# Substitutions in a nanobody directed at an ATP-binding protein

The target is an ATP-binding protein, or possibly one domain of it.

Target sequence: MESEVGALSLRAMGWARSFSVHRGAREARRWSLEHLDALKWTAQAPDTVHSILLTVSELVTNAHVHAGSTAQLVLTWDGRCLHVSVADSDPFLPAPGEAGTGATSGRGLAIVDALADDWDAHAFHGGKTITACFHPTDGPSPHITHGSGGWREPGR

Starting nanobody, numbered sequentially along the chain: QVQLQESGGGLVQAGGSLRLSCAASGTDLSSSLTGWYRQAPGKEREFVAAIGSKGKKIYADSVKGRFTISRDNAKNTVYLQMNSLKPEDTAVYYCAVEDVDLEPVTVRTYWGQGTQVTVSS

Predicted starting complex, target first:
Amino acid sequence: MESEVGALSLRAMGWARSFSVHRGAREARRWSLEHLDALKWTAQAPDTVHSILLTVSELVTNAHVHAGSTAQLVLTWDGRCLHVSVADSDPFLPAPGEAGTGATSGRGLAIVDALADDWDAHAFHGGKTITACFHPTDGPSPHITHGSGGWREPGR
Amino acid sequence: QVQLQESGGGLVQAGGSLRLSCAASGTDLSSSLTGWYRQAPGKEREFVAAIGSKGKKIYADSVKGRFTISRDNAKNTVYLQMNSLKPEDTAVYYCAVEDVDLEPVTVRTYWGQGTQVTVSS
Repeated sequence: MESEVGALSLRAMGWARSFSVHRGAREARRWSLEHLDALKWTAQAPDTVHSILLTVSELVTNAHVHAGSTAQLVLTWDGRCLHVSVADSDPFLPAPGEAGTGATSGRGLAIVDALADDWDAHAFHGGKTITACFHPTDGPSPHITHGSGGWREPGR
Repeated sequence: QVQLQESGGGLVQAGGSLRLSCAASGTDLSSSLTGWYRQAPGKEREFVAAIGSKGKKIYADSVKGRFTISRDNAKNTVYLQMNSLKPEDTAVYYCAVEDVDLEPVTVRTYWGQGTQVTVSS
């Protein structure tokens, strides 16, 4: 993927894995970081990588803790956005403003809403899917100034 | 060590305004998720507002249109401007920051000690 190639050839890269309640959100974050490192832009967007990992953590924890369910995690890069999708077996759709008692700290989906460029939730017969989208950088934002020095090599 | 210091609370009459500040050290608020929460006596802590690293702002329905969250990156400080205050806004207000360490990959939440806001009728 070079600069400004989206309109000429749009390709997607995707990774999918299920995380049972025994694996925990830590394993999902590590797995996610390994695949994010395969994308060329992530080394220069550390704040976006942090936001993606926080989102993975919250969505997988919600599936494990709230739904008692395996989290089916899909990461998709479509040339413009990194999509984080988590499916679980609880069809109840959360709302950010109602998270006072439903989320222990009142931050569940509010965290996703504050971090993602966009998100959506979709209930179906066997559960729900929450999908969040992350651009490498916001619109006409300045270039990233601190990420290259602060990152550690991801897990291997 | 991340430390958060809230300030700006106090006693105010209904319809009045206050501005809360959350000054941080040990973390860069421009790279993290910062939120305000409140806890009234006898009630559970509830979400008020948050600002993400990209500057997206989210509000609880009960405060939309009255409260504004903002961040001053030069001062490493997040603010909550509270207008048209009501007695039901009376609570201890807490600042919270969520951050990610990468070695190992760990999510951490830091809380301030809180600042009291009291709105009299």

All structures and binding effects described here are predicted by computation, not measured.

## D99L

Asp99, in the binder's CDR3, only grazes the target's His50 and Leu54. Versus the template (the best design so far, here the starting nanobody), the D99L mutant is predicted to bind about equally well.

Leu99 finds no lasting partner. Elsewhere, binder Ile58 gains contact with target Ala110, while binder Thr109 loses its hydrogen bond to target Arg107. A hydrophobic side chain probably has little to bury here, and the template stays unchanged.

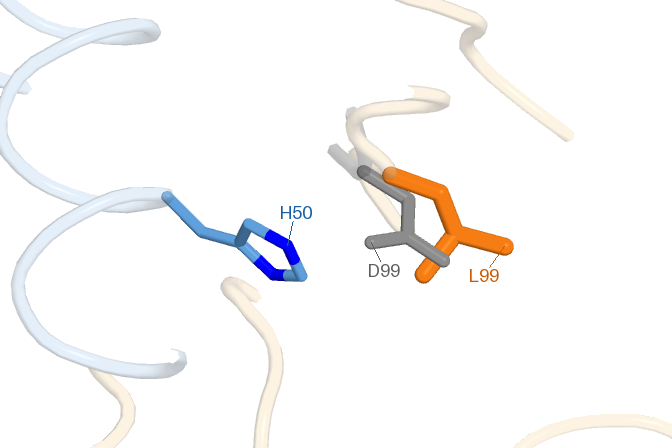
D99L near target His50, with the old side chain gray, the new one orange and target residues blue, as in all the close-ups. Only one of the repeated predictions is pictured each time, with dashes for its possible hydrogen bonds; a bond that most other predictions lack is treated as absent in the text.

## E98D

Glu98 of CDR3 rests against target Leu54 and forms a salt bridge with Arg107, but also lies close to the target's negatively charged Glu58. E98D, compared with the template, is predicted to enhance affinity.

Asp98 keeps the packing and the salt bridge without the close approach to Glu58. Being one methylene shorter, it probably escapes repulsion while still reaching the arginine. This mutant becomes the template.

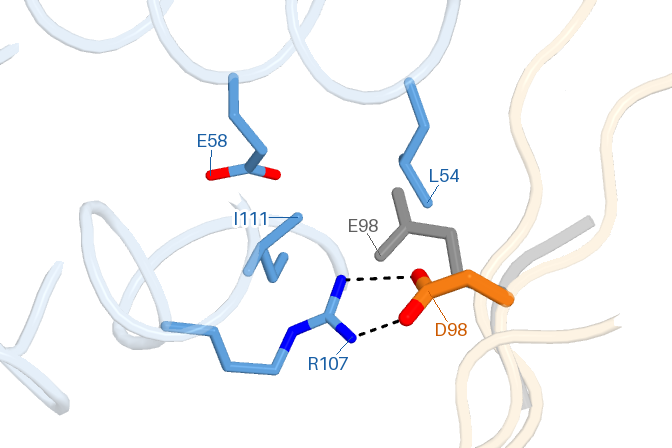
E98D among target Leu54, Glu58, Arg107 and Ile111.

## G52S

Gly52 of CDR2 lies at the edge of contact with target Ala114 and Leu115. With G52S, the modelled binder appears to hold the target about as tightly.

Ser52 hydrogen-bonds to the backbone of Ala114, but binder Lys54 loses its bond to the backbone of target His135. Gain and loss may cancel, and glycine is retained.

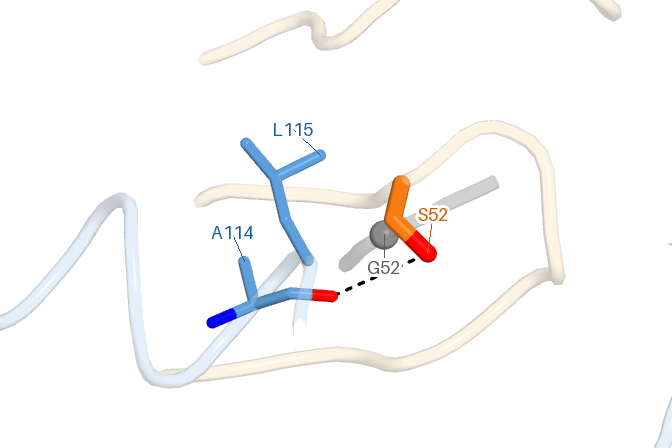
G52S beside target Ala114 and Leu115.

## L102V

Leu102 of CDR3 lies against Leu33 and His50, both in helical parts of the target. L102V in the binder is expected to lower affinity.

Val102 still reaches Leu33 but no longer His50. Although binder Ile58 picks up target Ala110, the shorter side chain probably covers this patch less well. Leucine stays.

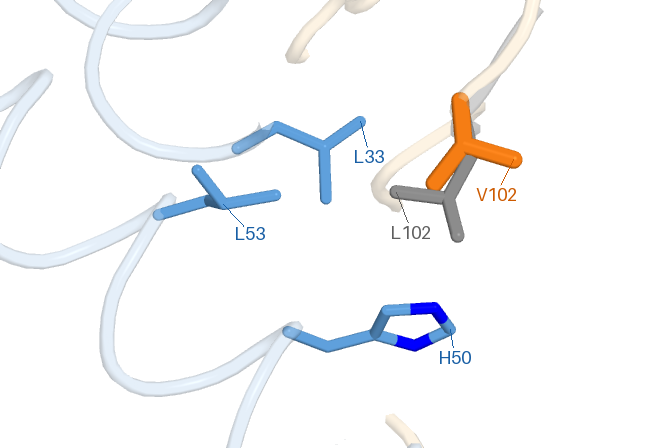
L102V with target Leu33, His50 and Leu53.

## G52K

This substitution places a long, charged side chain at binder Gly52, which just skirts target Ala114 and Leu115. The likely effect of G52K is that predicted binding gets much weaker.

The mutant has no reliably modelled binding position, so its contacts cannot be assigned. Since serine is tolerated, the site plausibly has room for a small group but not for lysine's bulk and charge. The mutant is discarded.

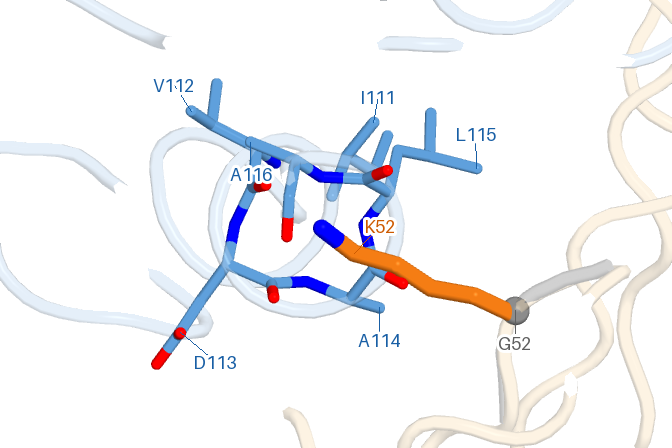
G52K, with the mutant laid onto the template's pose, near target Ile111 through Ala116.

## S31Y

Ser31 of CDR1 hydrogen-bonds to target Asp47. Computed binding to the target, given S31Y, stays roughly level.

Tyr31 leans against Asp47 instead, and the binder's framework Phe47 gains contact with target Ala99. Packing seems to stand in for the hydrogen bond without improving on it, so serine remains.

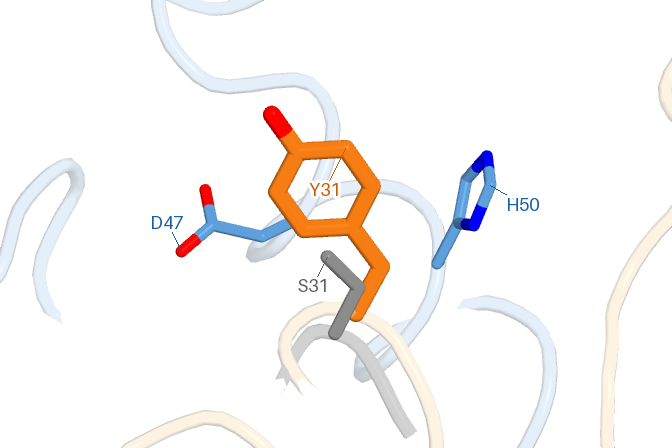
S31Y next to target Asp47 and His50.

## V100S

Val100 of CDR3 sits against the target's helical His50 and Leu54. Versus the template, V100S is predicted to bind far worse.

Ser100 makes a hydrogen bond to His50, but the packing disappears and the binder shifts on the target. Valine probably acts as a hydrophobic anchor that a small polar group cannot replace, and it is kept.

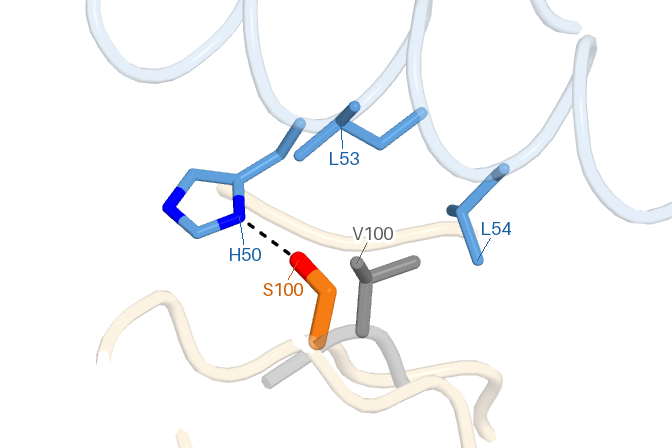
V100S facing target His50, Leu53 and Leu54.

## T106E

Thr106 of CDR3 makes only glancing contact with target Arg29. T106E, compared with the template, is predicted to preserve affinity.

Glu106 forms a salt bridge with target Arg26. Such a pair may gain little if it is exposed, since water already solvates both charges well. The substitution is not adopted.

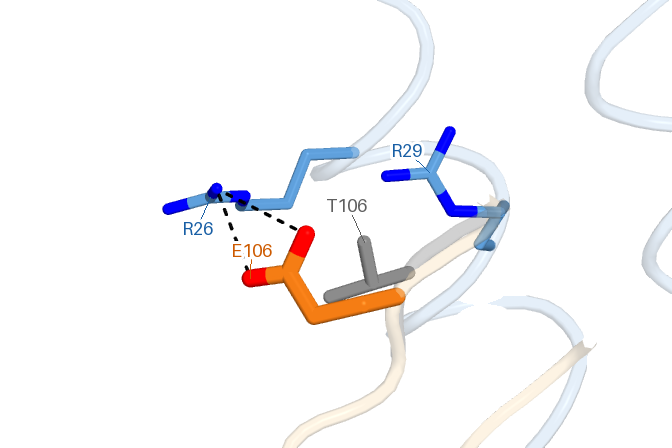
T106E near target Arg26 and Arg29.

## T34S + D99E

Neither Thr34 of CDR1 nor Asp99 of CDR3 has a persistent target contact in the template. With T34S + D99E, the binder appears, in the prediction, to bind about as tightly.

Ser34 and Glu99 also stay clear of the target. These conservative substitutions presumably leave the interface much as it was, and neither is carried forward.

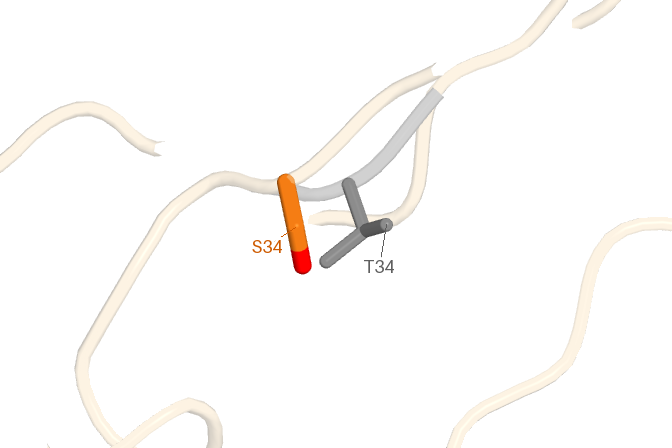
T34S, with no target residue close enough to be drawn.

## I58S

Ile58 of CDR2 lies over the target's helical Asp113 and Ala114. I58S in the binder is expected to raise affinity.

Ser58 keeps both contacts and adds hydrogen bonds to Asp113 and the backbone of Ala110. Binder Asp61, in the framework, also settles against the target's loop residue Gly97 and bonds to it backbone to backbone. A hydroxyl probably suits this polar spot better than a hydrocarbon, and its smaller size may let the framework approach. This mutant is the new template.

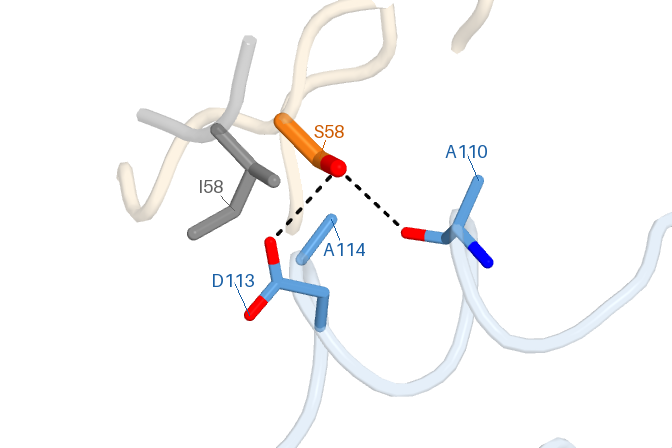
I58S with target Ala110, Asp113 and Ala114.

## L33R

The binder's Leu33, in CDR1, nestles against target Ile111 and Leu115. The likely effect of L33R is that computed binding gets much weaker.

The binder adopts a different pose, in which Arg33 touches target Leu109 and Asp113. Burying a large, charged group in the original hydrophobic patch would be costly, which may explain the move. The template is unchanged.

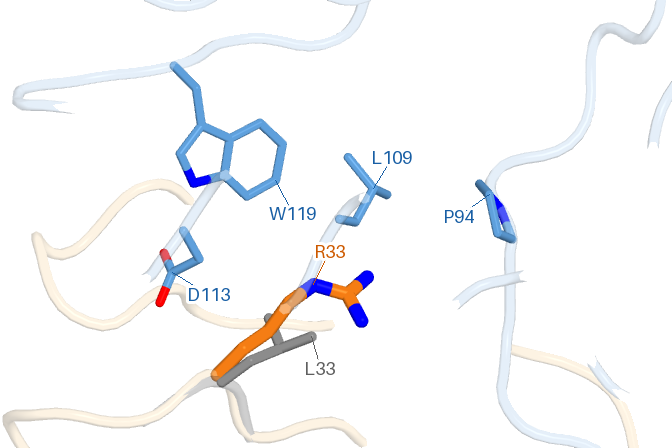
L33R, with the template laid onto the mutant's pose, near target Pro94, Leu109, Asp113 and Trp119.

## S30G

Ser30 of CDR1 only brushes target Asp47. Predicted binding, given S30G, stays about level.

Gly30 has the same marginal contact, suggesting that the serine side chain contributes little. The substitution is not kept.

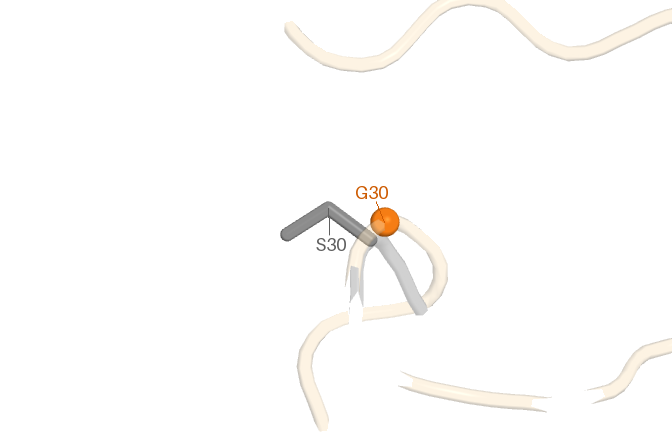
S30G, with no target residue near enough to be shown.

## L102F

In the current template, binder Leu102 rests on target Leu33. Versus the template, L102F is predicted to bind worse.

Phe102 keeps that contact and adds target Leu53, so the contacts alone do not explain the decline. With both the smaller valine and the larger phenylalanine faring worse, the site may prefer leucine's size and flexibility. Leucine again stays.

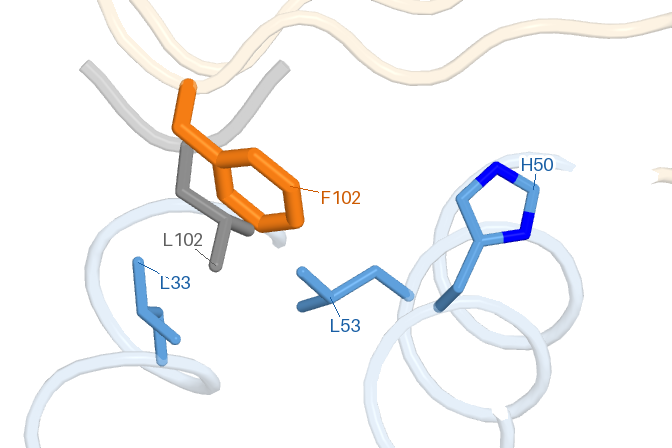
L102F among target Leu33, His50 and Leu53.

## K54S + G55S

Lys54 of CDR2 forms a salt bridge with target Asp117, in a strand, and a hydrogen bond to the backbone of His135, in a loop. Its neighbor Gly55 has no regular target partner. K54S + G55S, compared with the template, is predicted to reduce affinity.

Ser54 merely grazes target Ala114, and Ser55 makes no stable contact. New packing of binder Phe47 on target Ile111, and of binder Lys56 on Asp117, does not compensate. Losing the lysine's interactions is a plausible cause, but replacing glycine could also strain the loop, and the effects cannot be separated. Both substitutions are dropped.

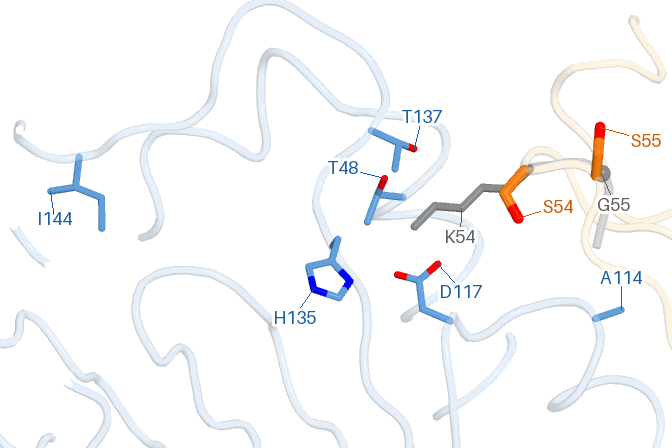
K54S + G55S near target Thr48, Ala114, Asp117, His135, Thr137 and Ile144.

## K56L

Lys56 of CDR2 hydrogen-bonds to the backbone of target Asp113 and Ala116 and lies against Ala114. With K56L, the modelled binder appears to bind far less tightly.

It takes up another pose, with Leu56 against target Asp118 and Trp119. Backbone carbonyls at the end of a helix are good partners for lysine's ammonium group, and leucine has no donor in its side chain to offer them. This loss probably unseats the binder, and lysine is retained.

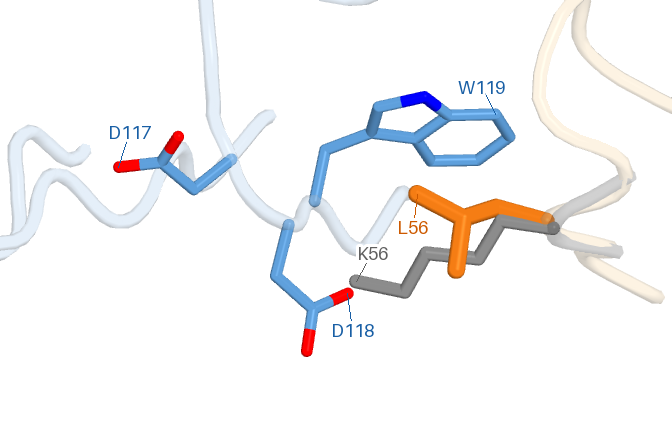
K56L, with the template laid onto the mutant's pose, near target Asp117, Asp118 and Trp119.

## L33V + P104D

Binder Leu33 contacts target Ile111 and Leu115, while Pro104 of CDR3 has no consistent target contact. L33V + P104D in the binder is expected to raise affinity.

Val33 touches only Leu115, and Asp104 makes a backbone hydrogen bond with target Arg26. Other CDR3 contacts rearrange: binder Asp99 now packs against and hydrogen-bonds to target His50, and binder Leu102 moves from target Leu33 to Pro46. Binder Asp98 loses contact with target Leu54, and binder Ser58 loses its bond to Ala110.

Removing proline may let CDR3 settle differently, with a negative charge near the target's arginines, while valine keeps position 33 hydrophobic. Neither substitution is tested alone, so the credit belongs to the pair. Both enter the template.

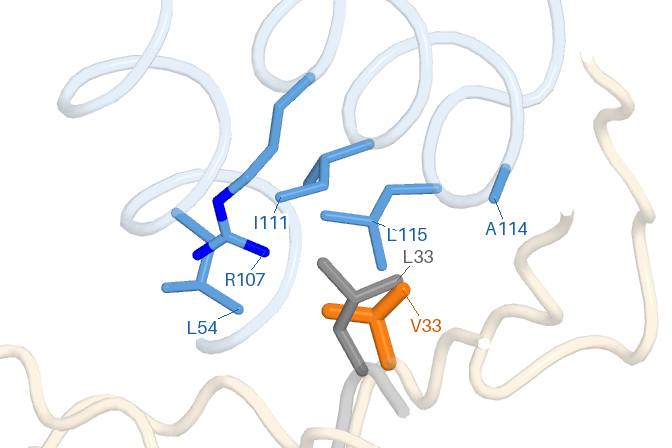
L33V with target Leu54, Arg107, Ile111, Ala114 and Leu115.

## D99V

Binder Asp99 now lies against target His50 and hydrogen-bonds to it. The likely effect of D99V is that predicted binding gets neither clearly stronger nor weaker.

Val99 hardly reaches His50, and binder Leu102 loses target Pro46. Meanwhile binder Val33, Glu44 and Asp98 gain contact with target Ile111, Gly102 and Leu54, respectively. These changes may balance, in keeping with the tolerance of position 99 in earlier mutants. Aspartate remains.

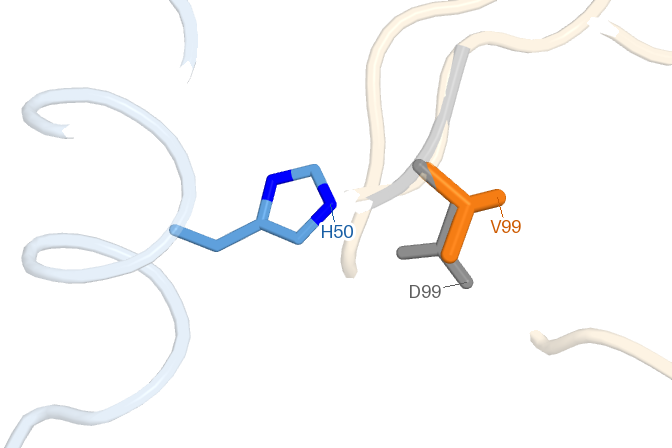
D99V beside target His50.

## The resulting design

The best design carries L33V + I58S + E98D + P104D. It is predicted to bind far better than the starting nanobody, with a confidently modelled interface.

Final sequence: QVQLQESGGGLVQAGGSLRLSCAASGTDLSSSVTGWYRQAPGKEREFVAAIGSKGKKSYADSVKGRFTISRDNAKNTVYLQMNSLKPEDTAVYYCAVDDVDLEDVTVRTYWGQGTQVTVSS

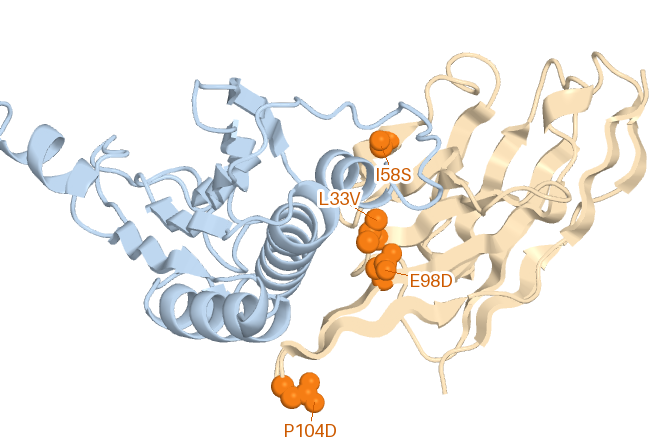
The final complex, with the target pale blue, the binder pale orange and the side chains of L33V, I58S, E98D and P104D as orange spheres.

## What this target asks of a binder

The predictions favor hydrophobic side chains of moderate size against the target's helices. Binder Val100 covers target His50, Leu53 and Leu54, and position 102 does better with leucine than with valine or phenylalanine. Position 33 suits an aliphatic residue facing target Leu115, with valine supported only alongside Asp104. Binder Phe47, Val105 and Val107 add further packing, though they are not varied here.

Around target Asp113 through Asp117, the predictions favor hydrogen-bond donors and positive charge: lysine at binder position 56, probably lysine at 54, and serine at 58. Opposite target Arg107 they favor aspartate at 98, which appears to keep the salt bridge while avoiding target Glu58.

The choices to avoid, by the same predictions, are lysine at binder position 52, arginine at 33, serine at 100 and leucine at 56, each of which disturbs the modelled pose. Positions 30, 31, 34, 99 and 106 tolerate the substitutions tried but show no clear gain, even when a new salt bridge forms.